# A minibinder against a ribonuclease P protein

A phenylalanine on a helix near the target's N-terminus stands out in this site, with a tyrosine one turn away and a stretch rich in lysine and arginine beyond. The target is the ribonuclease P protein component from Leptotrichiaceae, and the binder has 84 residues. All structures and outcomes here come from computation, not experiment.

Target: MEKLRKSKEFNRVYNKGKKLSGKYILIFEYNAKSQRLGFVASKKTGNSVYRSRAKRLLREAARLNIDLFRLDKEYVLVAKSIFKDKMKEIKYQDIEQDLKNIFKRKKNI

Starting binder: MKLEYLGNGIVRITRELPDAEAIAMLAVSAKDIAEELGVKKVAVNFEEDAAVVEFEVPSEEKEKKLLKEFKEIADEIEEEYANQ

This is the structural model for those sequences.
Amino acid sequence: MEKLRKSKEFNRVYNKGKKLSGKYILIFEYNAKSQRLGFVASKKTGNSVYRSRAKRLLREAARLNIDLFRLDKEYVLVAKSIFKDKMKEIKYQDIEQDLKNIFKRKKNI
Amino acid sequence: MKLEYLGNGIVRITRELPDAEAIAMLAVSAKDIAEELGVKKVAVNFEEDAAVVEFEVPSEEKEKKLLKEFKEIADEIEEEYANQ
Repeated sequence: MEKLRKSKEFNRVYNKGKKLSGKYILIFEYNAKSQRLGFVASKKTGNSVYRSRAKRLLREAARLNIDLFRLDKEYVLVAKSIFKDKMKEIKYQDIEQDLKNIFKRKKNI
Repeated sequence: MKLEYLGNGIVRITRELPDAEAIAMLAVSAKDIAEELGVKKVAVNFEEDAAVVEFEVPSEEKEKKLLKEFKEIADEIEEEYANQ
């Protein structure tokens, strides 16, 4: 799994990308020459511990399901504020299922 | 951290960070802070080495609170990435 390495890539995907929304995850996607992924857990997610765990869950779900992501796009995955309220209840499987649901809905549109 | 007044009630904050992901986390967090304070107009930019945030602030009190919260989260993020 290749990572976004430049602020310019983050900026382009976040500010100009197509938004795909799930229960836990907000995904921005933008056409690119290669697949690269970035992960963001902002102040809305909670404290440093919460942000670290949220970011790790998103990264793990994406890594294990990388074939859902197109080879010709860059992505930014953003943890939604539900993490702050429900961190202790959220499990890896919840995040993986949300990711799958987001891409399933995109395919049907 | 750099603070600039651009006119028409627009403030720009620039904070340098060494990591592109850290810059993105700070920029998005700045948007969260502005929304929580009721600031309607906020724009975020991810520069090569800095988060740049521009906002229209309705009061001196809210400006001070936004700057304080921005600095606090910026310092936390910087520390998180320094320990990697």

Each mutant is compared with the parent, the best design up to that point.

## Helix 1 and the surrounding surface

The first mutant combines Met25Glu, Ala43Lys and Tyr81Phe. Binder Met25, on helix 1, rests against target Val40. Ala43 on strand 3 has no lasting contact, and Tyr81 on helix 2 hydrogen-bonds to target Lys55. The mutant comes out ahead in the prediction and becomes the parent. Glu25 lies against target Val40 and Ala41 and forms salt bridges with Arg51 and Lys55, while the binder's new Lys43 and Phe81 make little or no contact. Charge pairing is a plausible reason, though no mutation is tested alone.

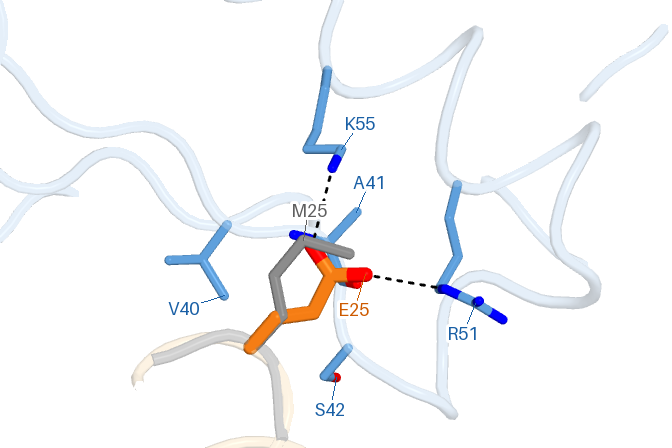
Met25Glu, with the old side chain gray, the new one orange, and target Val40, Ala41, Arg51 and Lys55 blue. Dashes in these pictures mark polar contacts in a single prediction; the discussion ignores those that don't recur across predictions.

Ala20Ile enlarges a residue lying against target Lys6, Ser7 and Phe10, and Glu25Leu replaces the acid paired with Arg51 and Lys55. Predicted binding is much weaker. Ile20 keeps the same neighbors, but Leu25 only leans on target Ser42 and Arg51. The lost salt bridges probably account for part of the drop.

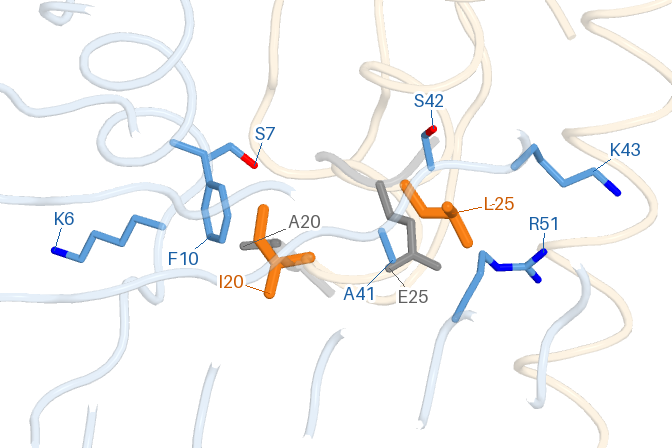
Glu25Leu and Ala20Ile, with target Lys6, Ser7, Phe10, Ser42 and Arg51.

Ala20Ile is next paired with Ile23Glu, at a position that grazes target Ser7. This mutant falls behind in the prediction. Ile20 additionally reaches target Arg5, Glu23 finds no partner, and binder Glu21 loses its bridge to Lys55. Extra bulk at position 20 may shift the helix.

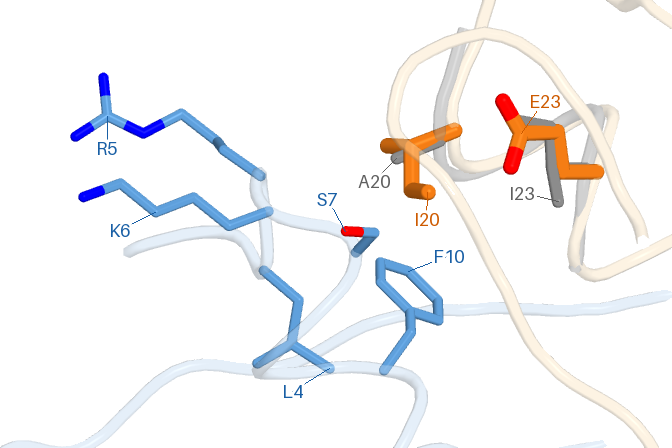
Ala20Ile and Ile23Glu beside target Arg5, Lys6, Ser7 and Phe10.

Glu21Trp replaces an acid bridging to target Lys55 and Arg59, while Val28Gln changes a residue nestled among target Tyr14, Val40 and Ser42. The pair is predicted to bind far more weakly. Trp21 contacts target Lys3, Phe10, Gly38 and Phe39 and bonds to the Leu4 backbone, and Gln28 hydrogen-bonds to Tyr14. These additions apparently cannot offset losing the charge and placing an amide in a largely nonpolar spot.

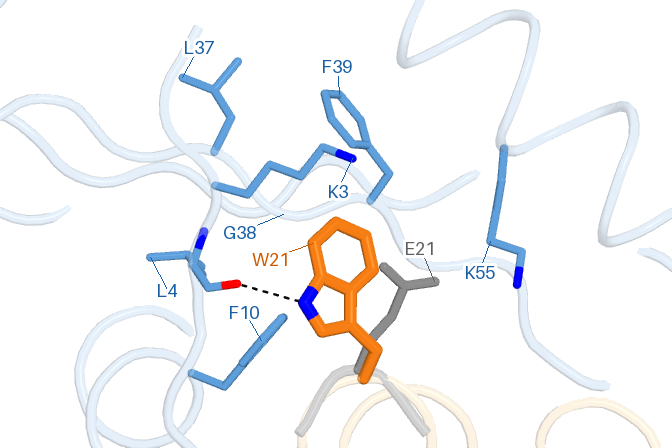
Glu21Trp among target Lys3, Leu4, Phe10, Phe39 and Lys55.

## Around the target's aromatic helix

Val44His and Ile73Lys come together. Binder Val44 touches target Tyr14 and makes a backbone hydrogen bond to Asn15, and Ile73 rests on target Lys43. The prediction puts this mutant far behind. His44 only skims Tyr14 and Asn15, and strand 3 loses its backbone bonds to Asn15 and Asn11. Lys73 sits near target Arg51, so repulsion may compound a loosened strand.

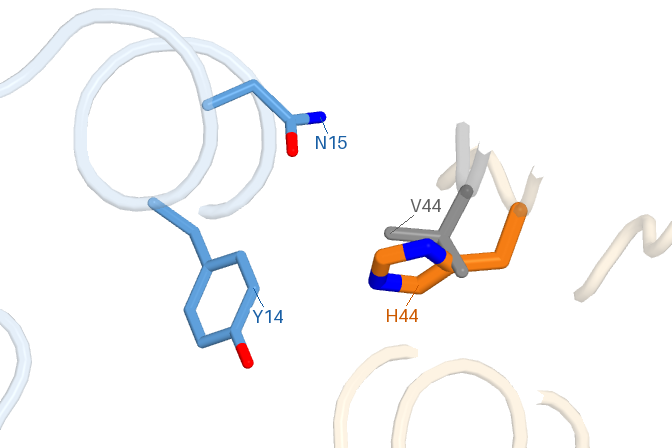
Val44His beside target Tyr14 and Asn15.

Another mutant joins Glu21Trp with Phe46Ser and Phe81Glu. In the parent, Glu21 pairs with target Lys55 and Arg59, Phe46 covers Ser7, Phe10, Asn11 and Tyr14, and Phe81 brushes Lys55. It comes out far behind in the prediction. The binder cannot be placed reliably, so there are no contacts to explain the result.

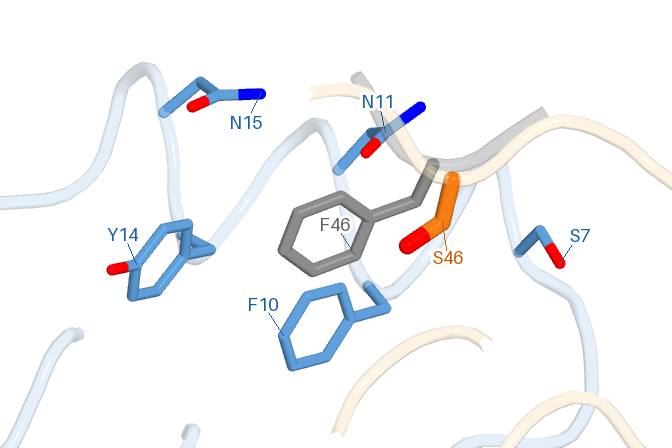
Phe46Ser with target Ser7, Phe10, Asn11 and Tyr14.

Ala20Trp changes the alanine facing target Lys6, Ser7 and Phe10, and Asn45Ser shortens a residue in light contact with Asn11 and Asn15. Modelled binding weakens sharply. Trp20 extends to target Leu4 and Arg5, but binder Glu21 again loses its bridge to Lys55. Together with the isoleucine mutants, this suggests that position 20 suits a small residue.

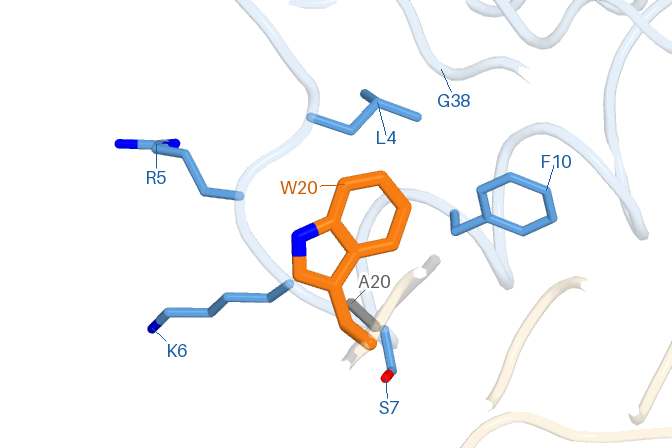
Ala20Trp against target Leu4, Arg5, Lys6, Ser7 and Phe10.

Lys31Ile and Val44Thr alter residues that touch target Tyr14, and the accompanying Ile33Asp alters one lying on target Lys43. The mutant is predicted to bind more weakly. Asp33 gains a salt bridge to that lysine and Thr44 keeps the backbone bond to Asn15, but neither Ile31 nor Thr44 sits firmly on Tyr14. Less cover for the ring may outweigh the new bridge.

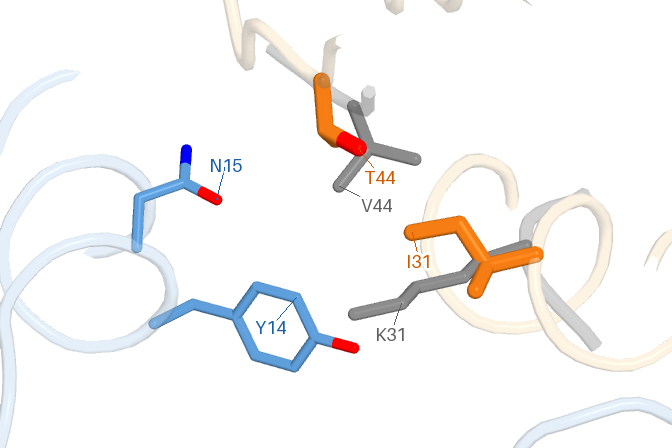
Val44Thr and Lys31Ile near target Tyr14 and Asn15.

## The target's Ser42 and Lys44

Val28Ile, Lys31Phe and Asp32Tyr all fall on helix 1. Val28 touches target Tyr14, Val40 and Ser42, Lys31 touches Tyr14, and Asp32 hydrogen-bonds to Ser42 and bridges to Lys44. The result is far behind in the prediction. Ile28 loses Ser42, Phe31 has no lasting contact, and Tyr32 stays against its neighbors without polar bonds. Those losses, along with the backbone bond from binder Val44 to Asn15, probably contribute.

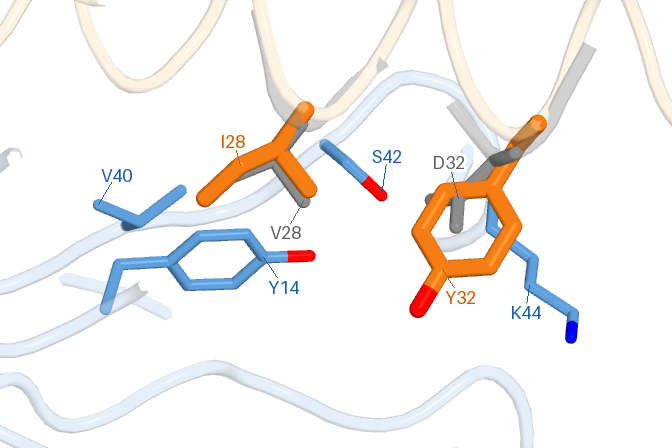
Val28Ile and Asp32Tyr with target Tyr14, Val40, Ser42 and Lys44.

Asp32Asn neutralizes the same aspartate, and Glu47Asp shortens a residue whose backbone bonds to target Ser7. Predicted binding is weaker. Asn32 still hydrogen-bonds to Ser42 and Asp47 to Ser7, but the bridge to target Lys44 is gone. The charge at position 32 therefore seems to matter, beyond its shape.

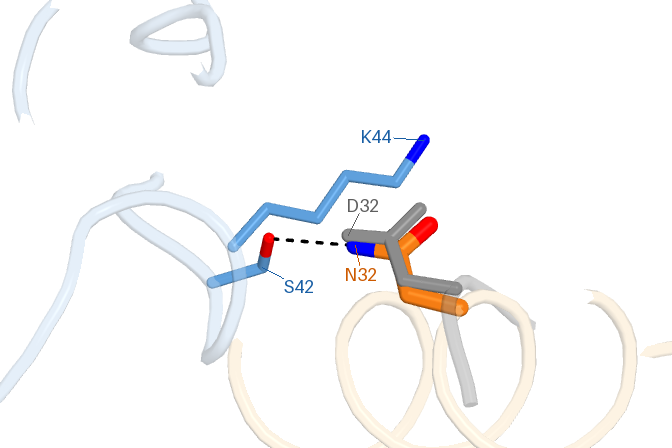
Asp32Asn beside target Ser42 and Lys44.

## Strand 3, the rim and the binder's body

Glu48Leu and Phe81Gln change binder residues that graze target Ser7 and Lys55, respectively. The mutant trails the parent in the prediction. Neither new residue holds a contact, binder Glu47 loses its backbone bond to Ser7, and Ile73 leaves target Lys43. The effect may be indirect, through the seating of nearby residues.

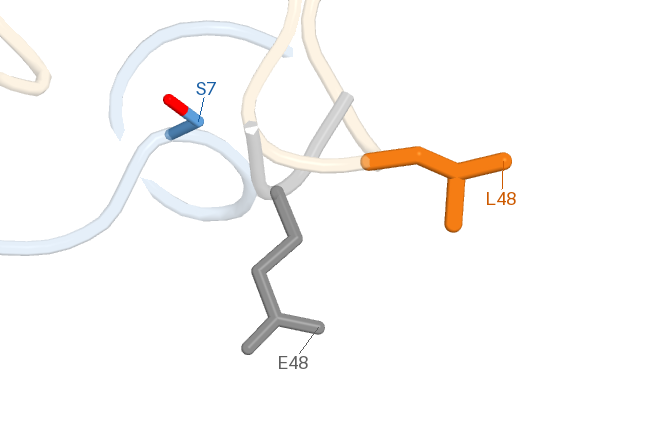
Glu48Leu near target Ser7.

Val39Ile, in a binder loop, and Glu63Leu, on helix 2, change residues that do not engage the target. The mutant is predicted to bind more tightly, and both mutations are carried forward. The new residues also stay off the target, so contacts do not explain the gain.

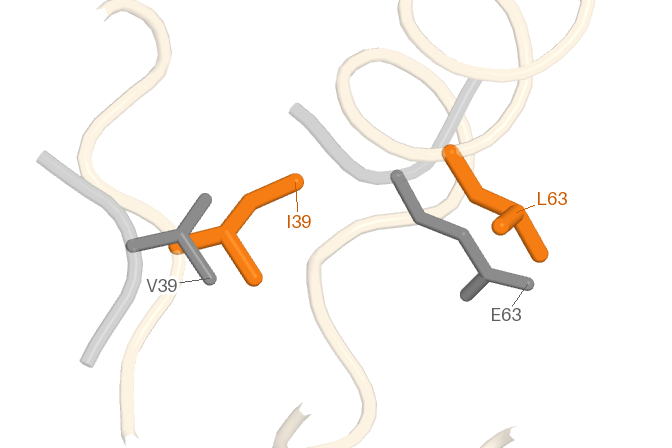
Val39Ile and Glu63Leu, with no target residue near enough to draw.

Ile13Leu lies off the interface on strand 2, while Phe46Met replaces the ring covering target Ser7, Phe10, Asn11 and Tyr14. The pair comes out ahead in the prediction and becomes the parent. Leu13 stays clear of the target. Met46 gives up Ser7 but keeps the rest, including the backbone bond to Asn11. Its flexible chain may fit the target's rings better, although Leu13 could also contribute.

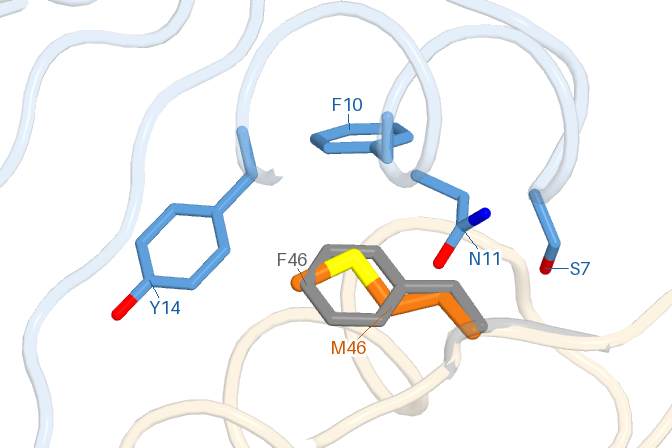
Phe46Met against target Ser7, Phe10, Asn11 and Tyr14.

Glu47Lys reverses the charge of the residue bonded through its backbone to target Ser7, and Glu48Asp shortens its neighbor, which skims that serine. Predicted binding is about unchanged, and the parent stays. The contacts persist, as is reasonable for a bond that does not use the side chain.

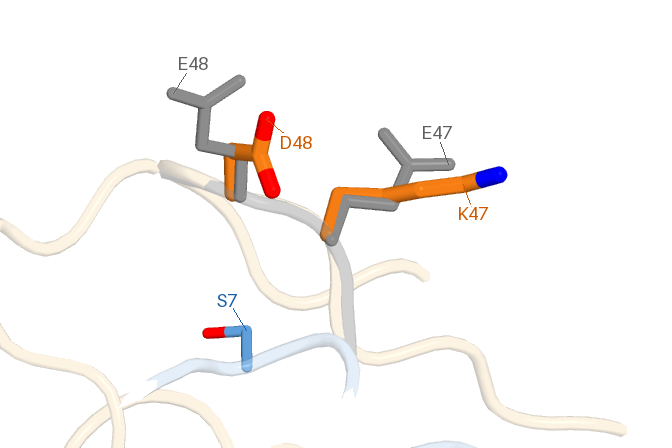
Glu47Lys and Glu48Asp beside target Ser7.

Leu13Val and the reversion Ile39Val affect binder positions outside the interface. The prediction is roughly level with the parent, which is retained. Neither valine engages the target, and both positions appear tolerant of these aliphatic swaps.

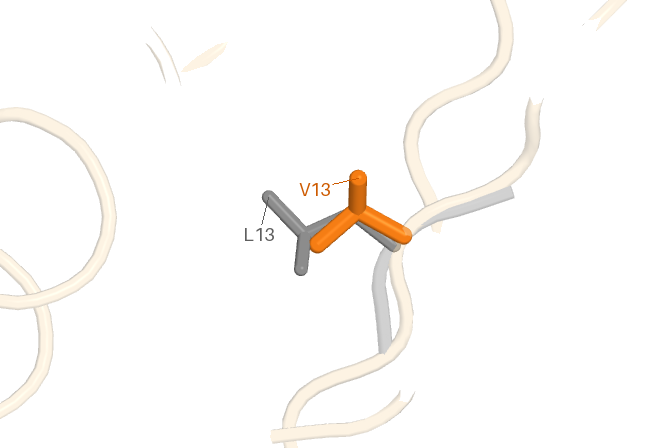
Leu13Val, with no target residue near enough to draw.

## The central face of helix 1 and strand 3

Ser29Gln lengthens a residue that touches target Ser42 and bonds to the backbone of target Lys43, and Met46Trp enlarges the one on Phe10, Asn11 and Tyr14. The mutant is predicted to bind much more weakly. Gln29 keeps its hydrogen bond, but Trp46 loses the backbone bond to Asn11 and binder Val28 leaves Ser42. The added bulk may push the surfaces out of register.

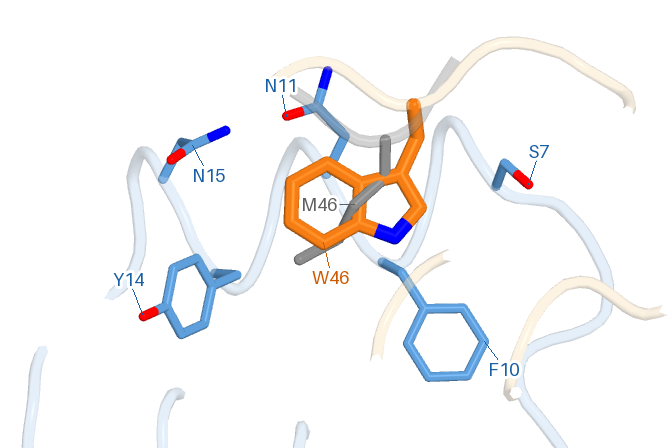
Met46Trp with target Ser7, Phe10, Asn11 and Tyr14.

Val28Phe and Ile33Tyr put rings where valine meets target Tyr14, Val40 and Ser42 and isoleucine meets target Lys43. This mutant lands far behind in the prediction. Binder Phe28 reaches target Val78 but loses Ser42, Tyr33 holds no contact, and binder Glu21 parts from Phe10 and Arg59. Crowding may displace helix 1.

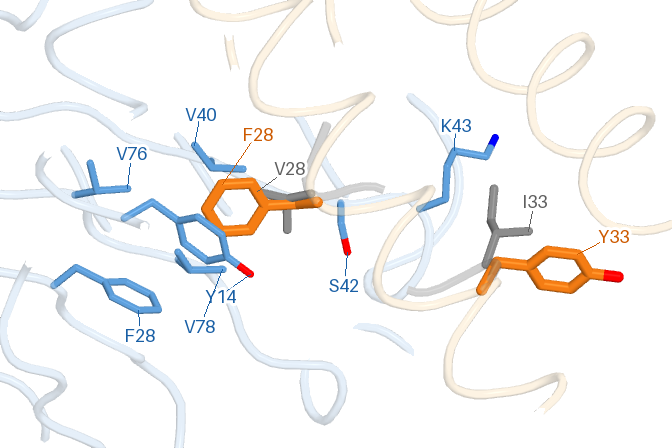
Val28Phe and Ile33Tyr with target Tyr14, Val40, Ser42, Lys43 and Val78.

Glu25Arg reverses the charge paired with target Arg51 and Lys55, and Met46Ile puts a branched chain where methionine meets Phe10, Asn11 and Tyr14. Computed binding is far weaker. Arg25 sits close to those positive residues, and Ile46 gains Ser7 but loses Tyr14. Repulsion is a likely cause, consistent with the other substitutions at position 25.

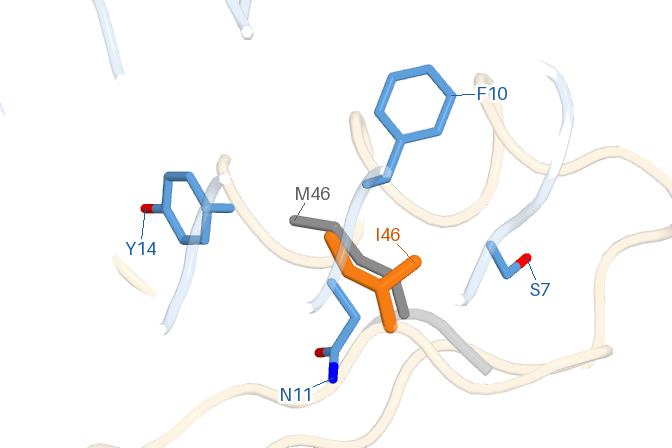
Met46Ile beside target Ser7, Phe10, Asn11 and Tyr14.

## The whole interface

The best design carries Ile13Leu, Met25Glu, Val39Ile, Ala43Lys, Phe46Met, Glu63Leu and Tyr81Phe, and comes out far ahead of the start in the prediction.

Final binder: MKLEYLGNGIVRLTRELPDAEAIAELAVSAKDIAEELGIKKVKVNMEEDAAVVEFEVPSEEKLKKLLKEFKEIADEIEEEFANQ

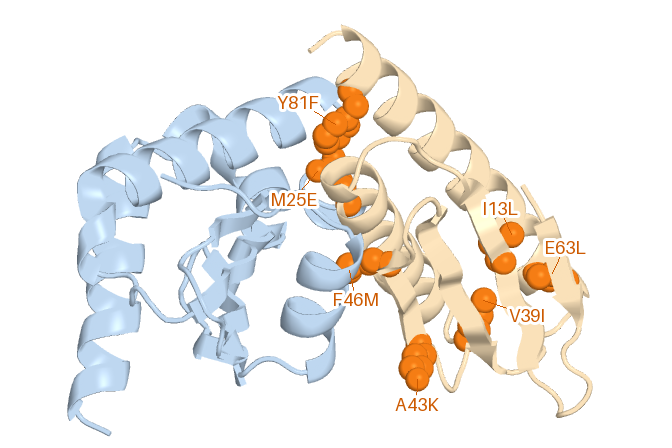
The final complex, with the target pale blue, the binder pale orange and side chains that differ from the start as orange spheres.

The predictions favor acids facing the target's basic residues: binder Glu25 for Arg51 and Lys55, Glu21 for Lys55 and Arg59, and Asp32 for Lys44. Binder Glu76 and Glu80, never mutated, also pair with Arg51.

Around target Phe10, Tyr14 and Val40, they favor modest nonpolar side chains on the binder: Ala20, the untested Ala24, Val28, Val44 and a flexible Met46. Binder Ser29, Ile33 and Ile73 hold target Lys43, and the backbone at positions 44, 46 and 47 bonds to target Asn15, Asn11 and Ser7.

Because the mutations come in groups, these preferences are inferences. The predictions argue against removing or reversing the acids at binder positions 21, 25 and 32, adding positive charge near target Arg51, enlarging binder positions 20 and 28, or disturbing the backbone bonds of strand 3.